# Side-chain requirements for a minibinder against an Ehrlichia DNA glycosylase

A surface that mixes exposed tyrosines, aliphatic side chains, glycines and basic residues sets a binder competing demands. It must cover the nonpolar groups closely without leaving charges or backbone amides buried and unpaired. Such a site is considered here on the putative 3-methyladenine DNA glycosylase of Ehrlichia ruminantium, with a helical minibinder of 68 residues as its partner. All structures and binding outcomes are computed predictions, without support from experiment.

The target sequence is: MYNILKKSFYKQKSLDVASSLLGKMLLFNQHKGIITETEAYIGQDDQAAHSFHGYTKRTAVMFGNPGFSYVYLIYGMYHCLNVVTEPEGFPAAILIRSIILLSKNTPHTKVNGPGKICKILDITKEHNNIDMTANHSFCICDTNLNIDDYICTPRIGISKATDKFWRFVIPDVTSLQYIDTKLVPTLT

The starting binder sequence is: DDDDEKNEIKFSLLADDLLQIYYMFGGDDPEVNRKIAAEIIRALSEEGGKMSEAVKNSLLSVLALATQ

Modelled complex:
Amino acid sequence: MYNILKKSFYKQKSLDVASSLLGKMLLFNQHKGIITETEAYIGQDDQAAHSFHGYTKRTAVMFGNPGFSYVYLIYGMYHCLNVVTEPEGFPAAILIRSIILLSKNTPHTKVNGPGKICKILDITKEHNNIDMTANHSFCICDTNLNIDDYICTPRIGISKATDKFWRFVIPDVTSLQYIDTKLVPTLT
Amino acid sequence: DDDDEKNEIKFSLLADDLLQIYYMFGGDDPEVNRKIAAEIIRALSEEGGKMSEAVKNSLLSVLALATQ
């Protein structure tokens, strides 16, 4: 039985959510991935965030309920998965940048890059604006993993707001590639 | 001039977009990296005369990433 992260978890400050998501497990259909890298995009003052350009049809999800997915298409061909954070009305989201994709055999696969995650898991814009606190096929769950050793860096692949240290990453994921999946709290 | 400024914006945005795509795929997707490299080589070959040295250097930096 999975401990699905509740709305109260996502309602917290985005930087706290982004760091706390490290070591949590992303579930999407049959796929299970341990989150190893996140980035926060916070408010209308963040020049790197979609919300910088205000409330639009596409960014409406960012202003909405915490715990909802925000999946967007970029460059006409690539998807990025985010989860909405902070109280409704304040636009914020956490980009899931990297996971360790769990499999029957070790080493588990490093999936580095938000476009690669969505490509491999088959996450598309059809999965936008889904309540991840109430969907057993698309959610983030607690694990028994305790991630204390992470680093904060500037967000990568952006040209604006480069002075914000809003990227959170586990520097060495080698041990996660060899974890016994029976020891991670998952549905079996 | 207007044309120089328009070209500077255009090619700076191209460099930024290709760098973003590179990192969206973790920097280690051979097919994506080949497409990035091919677009940079095409742009430098066909439109290099319209580029500042700063823009050329930005594109070459992304090319180096995509081809390592």

Each mutant is made from the running best, initially the starting binder, and is compared with it. All edits are to the binder.

## The end of the first helix

The first mutant combines F25M with L65R. Binder Phe25, at the end of helix 1, rests against target Tyr78, Gly115, Lys116 and Lys119, and its backbone hydrogen-bonds to Lys116. Binder Leu65, in helix 3, makes no lasting contact with the target. If these edits were made, binding would probably be about the same. Met25 keeps all these interactions except that with Lys119, and Arg65 stays out of the interface. A flexible nonpolar chain can apparently do much of the ring's work, but neither edit is retained.

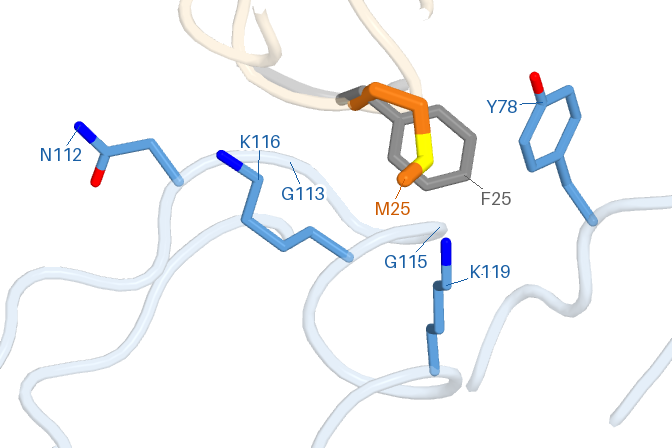
F25M is shown with the old side chain in gray, the new one in orange, and target residues including Tyr78, Gly115, Lys116 and Lys119 in blue. The close-ups each come from a single predicted structure, whose polar contacts are dashed; the description keeps to bonds found in a majority of the models.

G26Q adds a side chain in the loop after helix 1, where binder Gly26 forms a main-chain hydrogen bond with target Asn112. Predicted affinity is greatly improved, and this mutant becomes the running best. Gln26 lies against target Asn112 and Gly113. Elsewhere, binder Asp17 and Ile21 reach target Ile74, and binder Asp29 forms a salt bridge with target Lys119, although binder Met24 and Phe25 lose their backbone hydrogen bonds to target Lys116. The gain probably reflects both the added surface and a resettling of the binder.

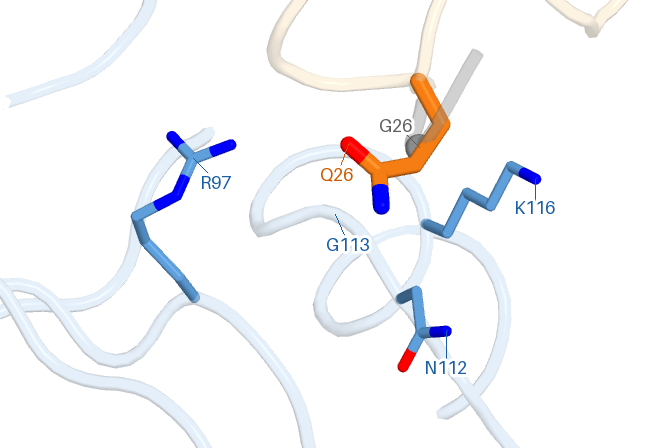
G26Q is shown with target Arg97, Asn112, Gly113 and Lys116.

Y23D replaces a helix 1 tyrosine that covers target Ile156 and Gly157. The edit leaves a much weaker predicted binder and is discarded. No reliable bound arrangement emerges, so the reason must be inferred: a short carboxylate is costly to remove from water and offers little of the broad surface that a ring presents to isoleucine and glycine.

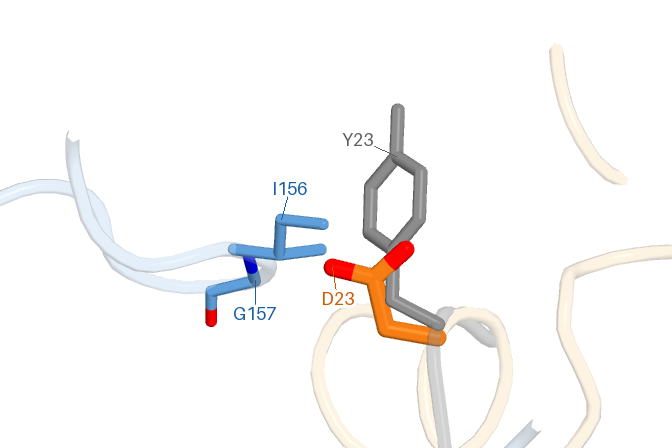
Y23D is shown with target Ile156 and Gly157.

## The second helix and the connecting loop

E39L alters helix 2, where binder Glu39 both touches and hydrogen-bonds to target Tyr75. With this edit, binding would probably be little changed. Leu39 gives up the hydrogen bond but stays against the tyrosine, suggesting that nonpolar contact can compensate for it. The running best keeps Glu39.

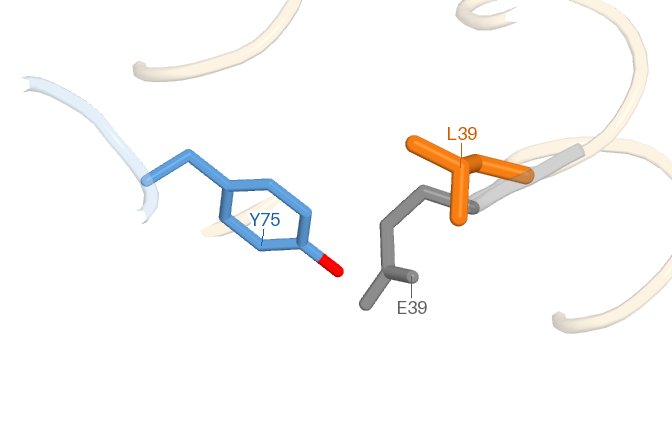
E39L is shown with target Tyr75.

The next mutant pairs Y23D with Q26G, changing the binder tyrosine that meets target Ile156 and Gly157 and the glutamine that meets target Asn112 and Gly113. Computed affinity falls sharply, and both edits are set aside. The binder cannot be placed with confidence. This agrees with the single edits, since Asp23 alone is damaging and glycine is the less favored residue at position 26.

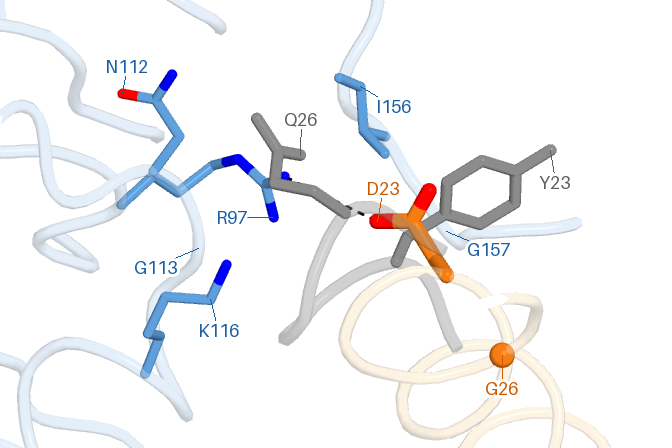
Y23D and Q26G are shown with target Arg97, Asn112, Gly113, Lys116, Ile156 and Gly157.

D28M substitutes the binder loop aspartate that forms a salt bridge with target Lys116. It leaves a design expected to bind far more weakly, so Asp28 stays. The model finds no dependable binding geometry. Methionine cannot offer the lysine a countercharge, and the ion pair may be needed to hold the loop against this basic patch.

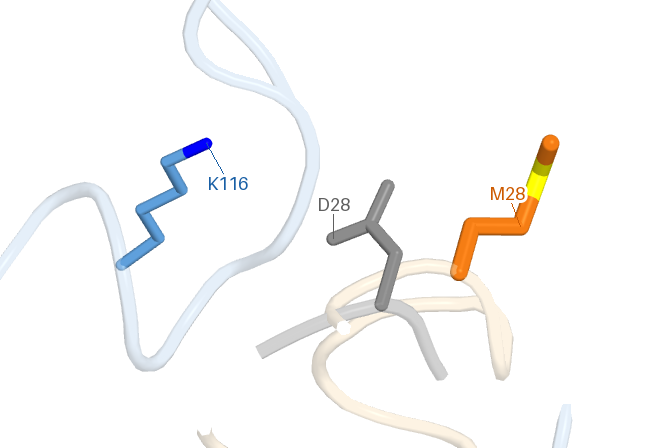
D28M is shown with target Lys116.

## The nonpolar face of the first helix

L18I and M24H are made together in helix 1. Binder Leu18 touches target Tyr75, while binder Met24 sits among target Ile74, Tyr78, Cys80, Pro114 and Gly115, with a main-chain hydrogen bond to Gly115. If both edits were made, binding would probably be severely compromised, and neither is kept. Ile18 has no persistent contact, and His24 preserves the hydrogen bond but no longer packs against Tyr78 or Gly115. A polar imidazole plausibly suits this nonpolar recess poorly, although the loss at position 18 may also contribute.

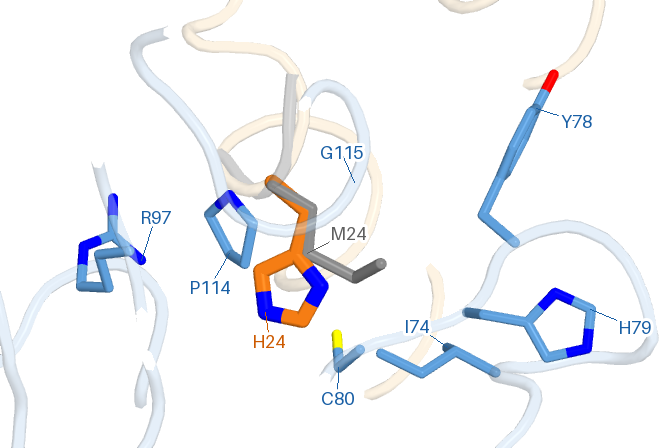
M24H is shown with target residues including Ile74, Tyr78, Cys80, Pro114 and Gly115.

D17Y and V32F introduce aromatic rings where binder Asp17, in helix 1, meets target Ile74 and binder Val32, in helix 2, meets target Tyr78. Modelled affinity is much worse, and the running best stands. The complex is too uncertain for new contacts to be assigned. Either ring might crowd a space fitted to a smaller residue, but their effects cannot be separated.

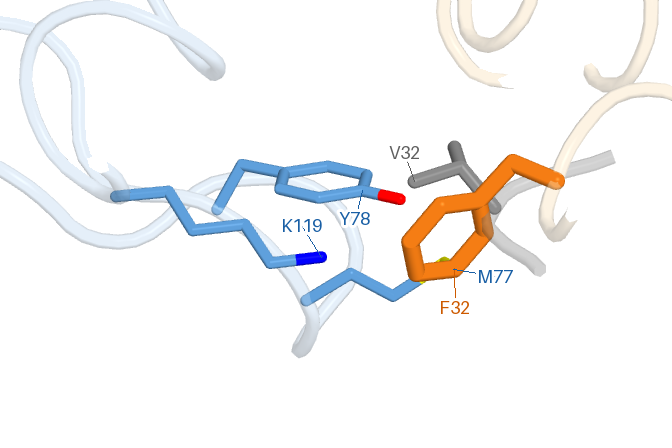
V32F is shown with target Met77, Tyr78 and Lys119.

L13K and L14I lie earlier in helix 1, where binder Leu13 has no stable target contact and binder Leu14 leans on target Tyr75. The pair leaves a stronger predicted binder, which becomes the running best. Lys13 remains free of the target and Ile14 still meets Tyr75, so the contacts do not explain the gain. Lysine may suit an exposed position, or isoleucine may fit the ring better.

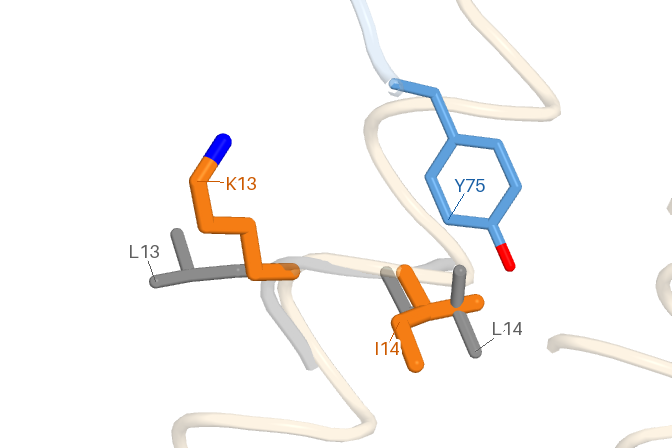
L14I and L13K are shown with target Tyr75.

D17P is combined with K35Q. In the running best, binder Asp17 touches target Ile74 and Tyr75, and binder Lys35, in helix 2, lies along target Met77. With these edits, binding would probably be far weaker, and they are dropped. Pro17 retains Tyr75 but loses Ile74, whereas Gln35 still reaches Met77. Proline is the likelier cause because it lacks the amide hydrogen that sustains a helix, though no mutant tests it alone.

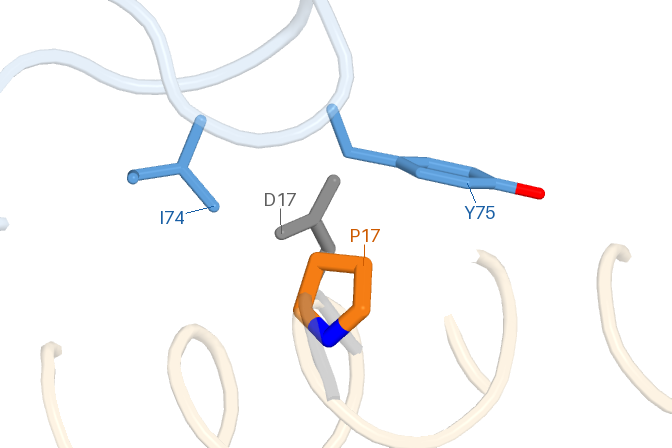
D17P is shown with target Ile74 and Tyr75.

M24I and K35M change the binder methionine lodged among target Ile74, Tyr78, Cys80, Pro114 and Gly115, and the binder lysine beside target Met77. Predicted affinity improves, and both edits pass into the running best. Ile24 relinquishes Ile74 and Tyr78 but keeps the other contacts and the main-chain hydrogen bond to Gly115, while Met35 spans Met77 and Tyr78. Binder Ile21 now also touches target Tyr75, and binder Gln26 hydrogen-bonds to target Arg97 and meets target Lys116. The compact isoleucine may let its neighbors settle closer, although this mutant alone cannot apportion the credit.

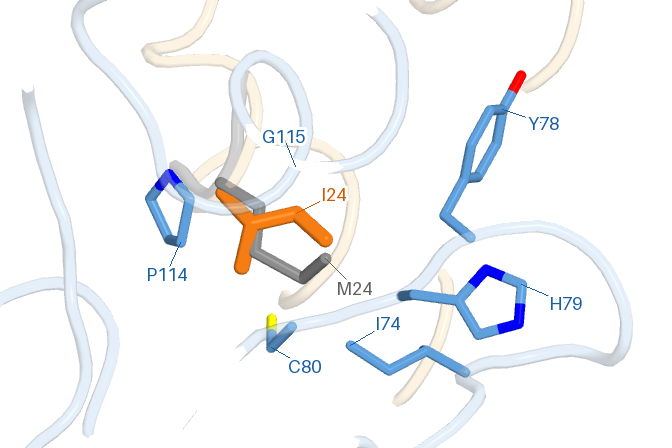
M24I is shown with target Ile74, Tyr78, His79, Cys80, Pro114 and Gly115.

F25Y adds a hydroxyl to the binder ring that lies against target Tyr78, Gly115, Lys116 and Lys119. It leaves a far weaker binder by prediction and is not adopted. No trustworthy complex is obtained. Since methionine is tolerated here in the starting background, the position probably accepts nonpolar groups but lacks the room, or a hydrogen-bond partner, for a hydroxyl at the ring's tip.

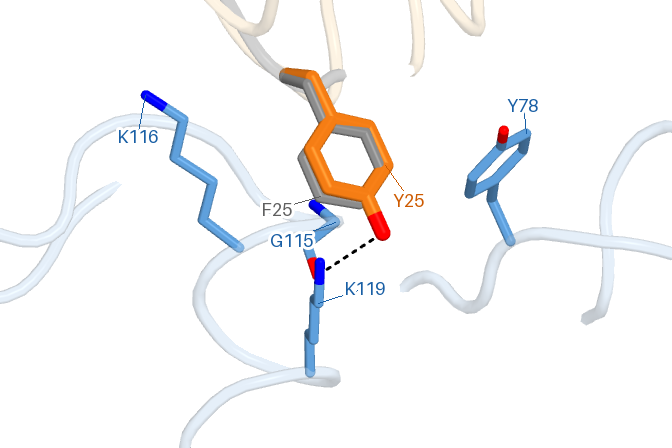
F25Y is shown with target Tyr78, Gly115, Lys116 and Lys119.

## The flanks of the interface

M35K returns lysine to the binder position where methionine touches target Met77 and Tyr78. If this edit were made, binding would probably be much the same, and the running best keeps Met35. Lys35 contacts only Met77, presumably through its methylene groups. The extra contact with Tyr78 therefore seems to matter little, which points to M24I as the main source of the earlier paired gain.

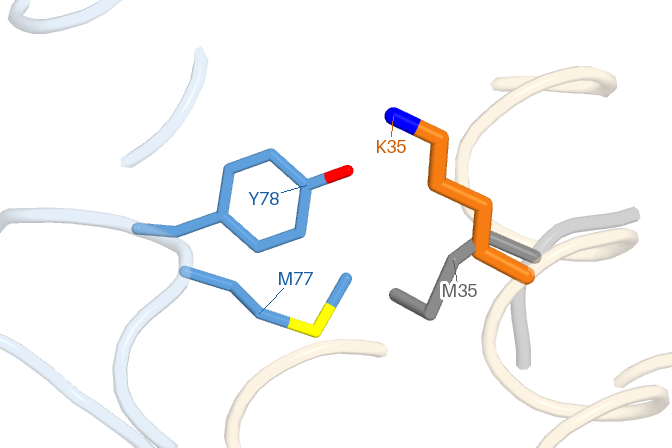
M35K is shown with target Met77 and Tyr78.

M35S and E39R both alter helix 2, where binder Met35 covers target Met77 and Tyr78 and binder Glu39 rests on and hydrogen-bonds to target Tyr75. Computed affinity is greatly reduced, and neither edit is carried forward. Ser35 and Arg39 both lack sustained target contact. Binder Asp17 and Gln20 gain hydrogen bonds to Tyr75, but binder Ile14 and Leu18 leave that ring, and Asp17 loses target Ile74. Serine may be too short and arginine poorly matched in size or charge; the tolerated replacements at these positions, by contrast, preserve contact.

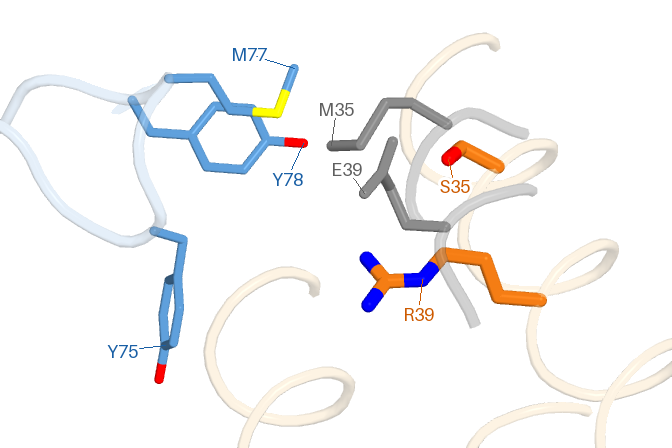
M35S and E39R are shown with target Tyr75, Met77 and Tyr78.

I14V and D29P change the binder isoleucine beside target Tyr75 and the loop aspartate paired with target Lys119. Together they leave a much weaker predicted binder, and the running best is unchanged. The bound position is unresolved. Proline removes a charge and restricts the loop backbone, while valine offers the tyrosine less surface, so either or both could be responsible.

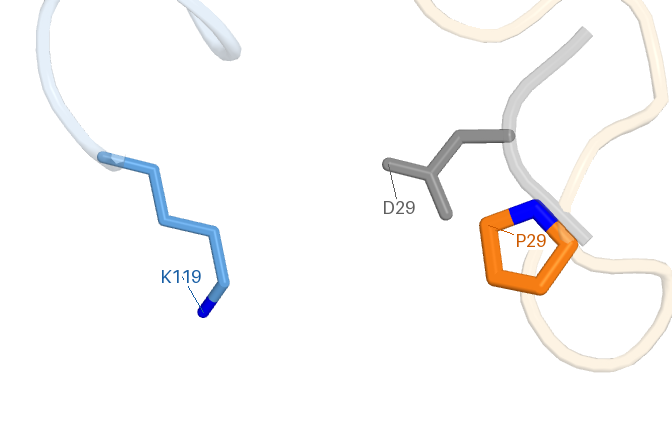
D29P is shown with target Lys119.

## The interface as a whole

The best design overall carries L13K, L14I, M24I, G26Q and K35M. Its interface is modelled with confidence, and it is predicted to bind far better than the starting binder.

Its sequence is: DDDDEKNEIKFSKIADDLLQIYYIFQGDDPEVNRMIAAEIIRALSEEGGKMSEAVKNSLLSVLALATQ

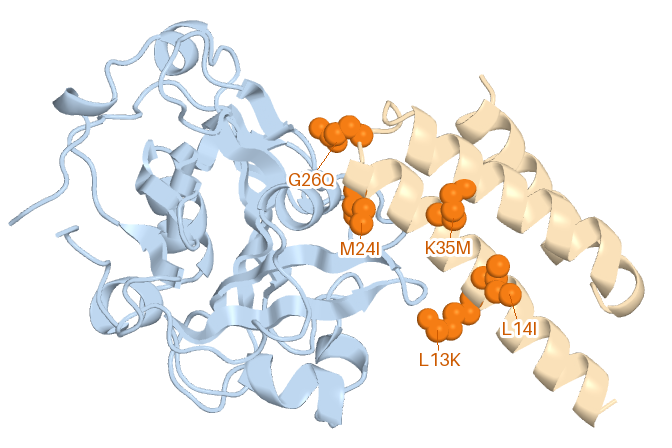
The final complex is shown with the target in pale blue, the binder in pale orange, and side chains that differ from the start as orange spheres.

The predictions favor a helix that lays nonpolar side chains across the target's aromatic and aliphatic surface. Binder Ile14, Leu18 and Ile21 gather around target Tyr75, with binder Asp17 and Gln20 against target Ile74. Binder position 23 favors a ring over target Ile156 and Gly157, position 24 a compact hydrophobic group against target Cys80 and Pro114, and position 25 phenylalanine or methionine beside target Tyr78. On helix 2, binder Val32 also meets Tyr78, position 35 accepts methionine or lysine against target Met77, and position 39 accepts glutamate or leucine against Tyr75.

At the basic patch, the predictions favor polar partners: binder Gln26 for target Arg97 and Asn112, binder Asp28 for target Lys116, and binder Asp29 and Glu31 for target Lys119. In the binder, they argue most directly against aspartate at 23, tyrosine at 25 and replacing the acid at 28 with methionine. With less certainty, because the edits are paired, they also disfavor histidine at 24, proline at 17 or 29, bulky rings at 17 or 32, and changes that withdraw helix 2 side chains from the target.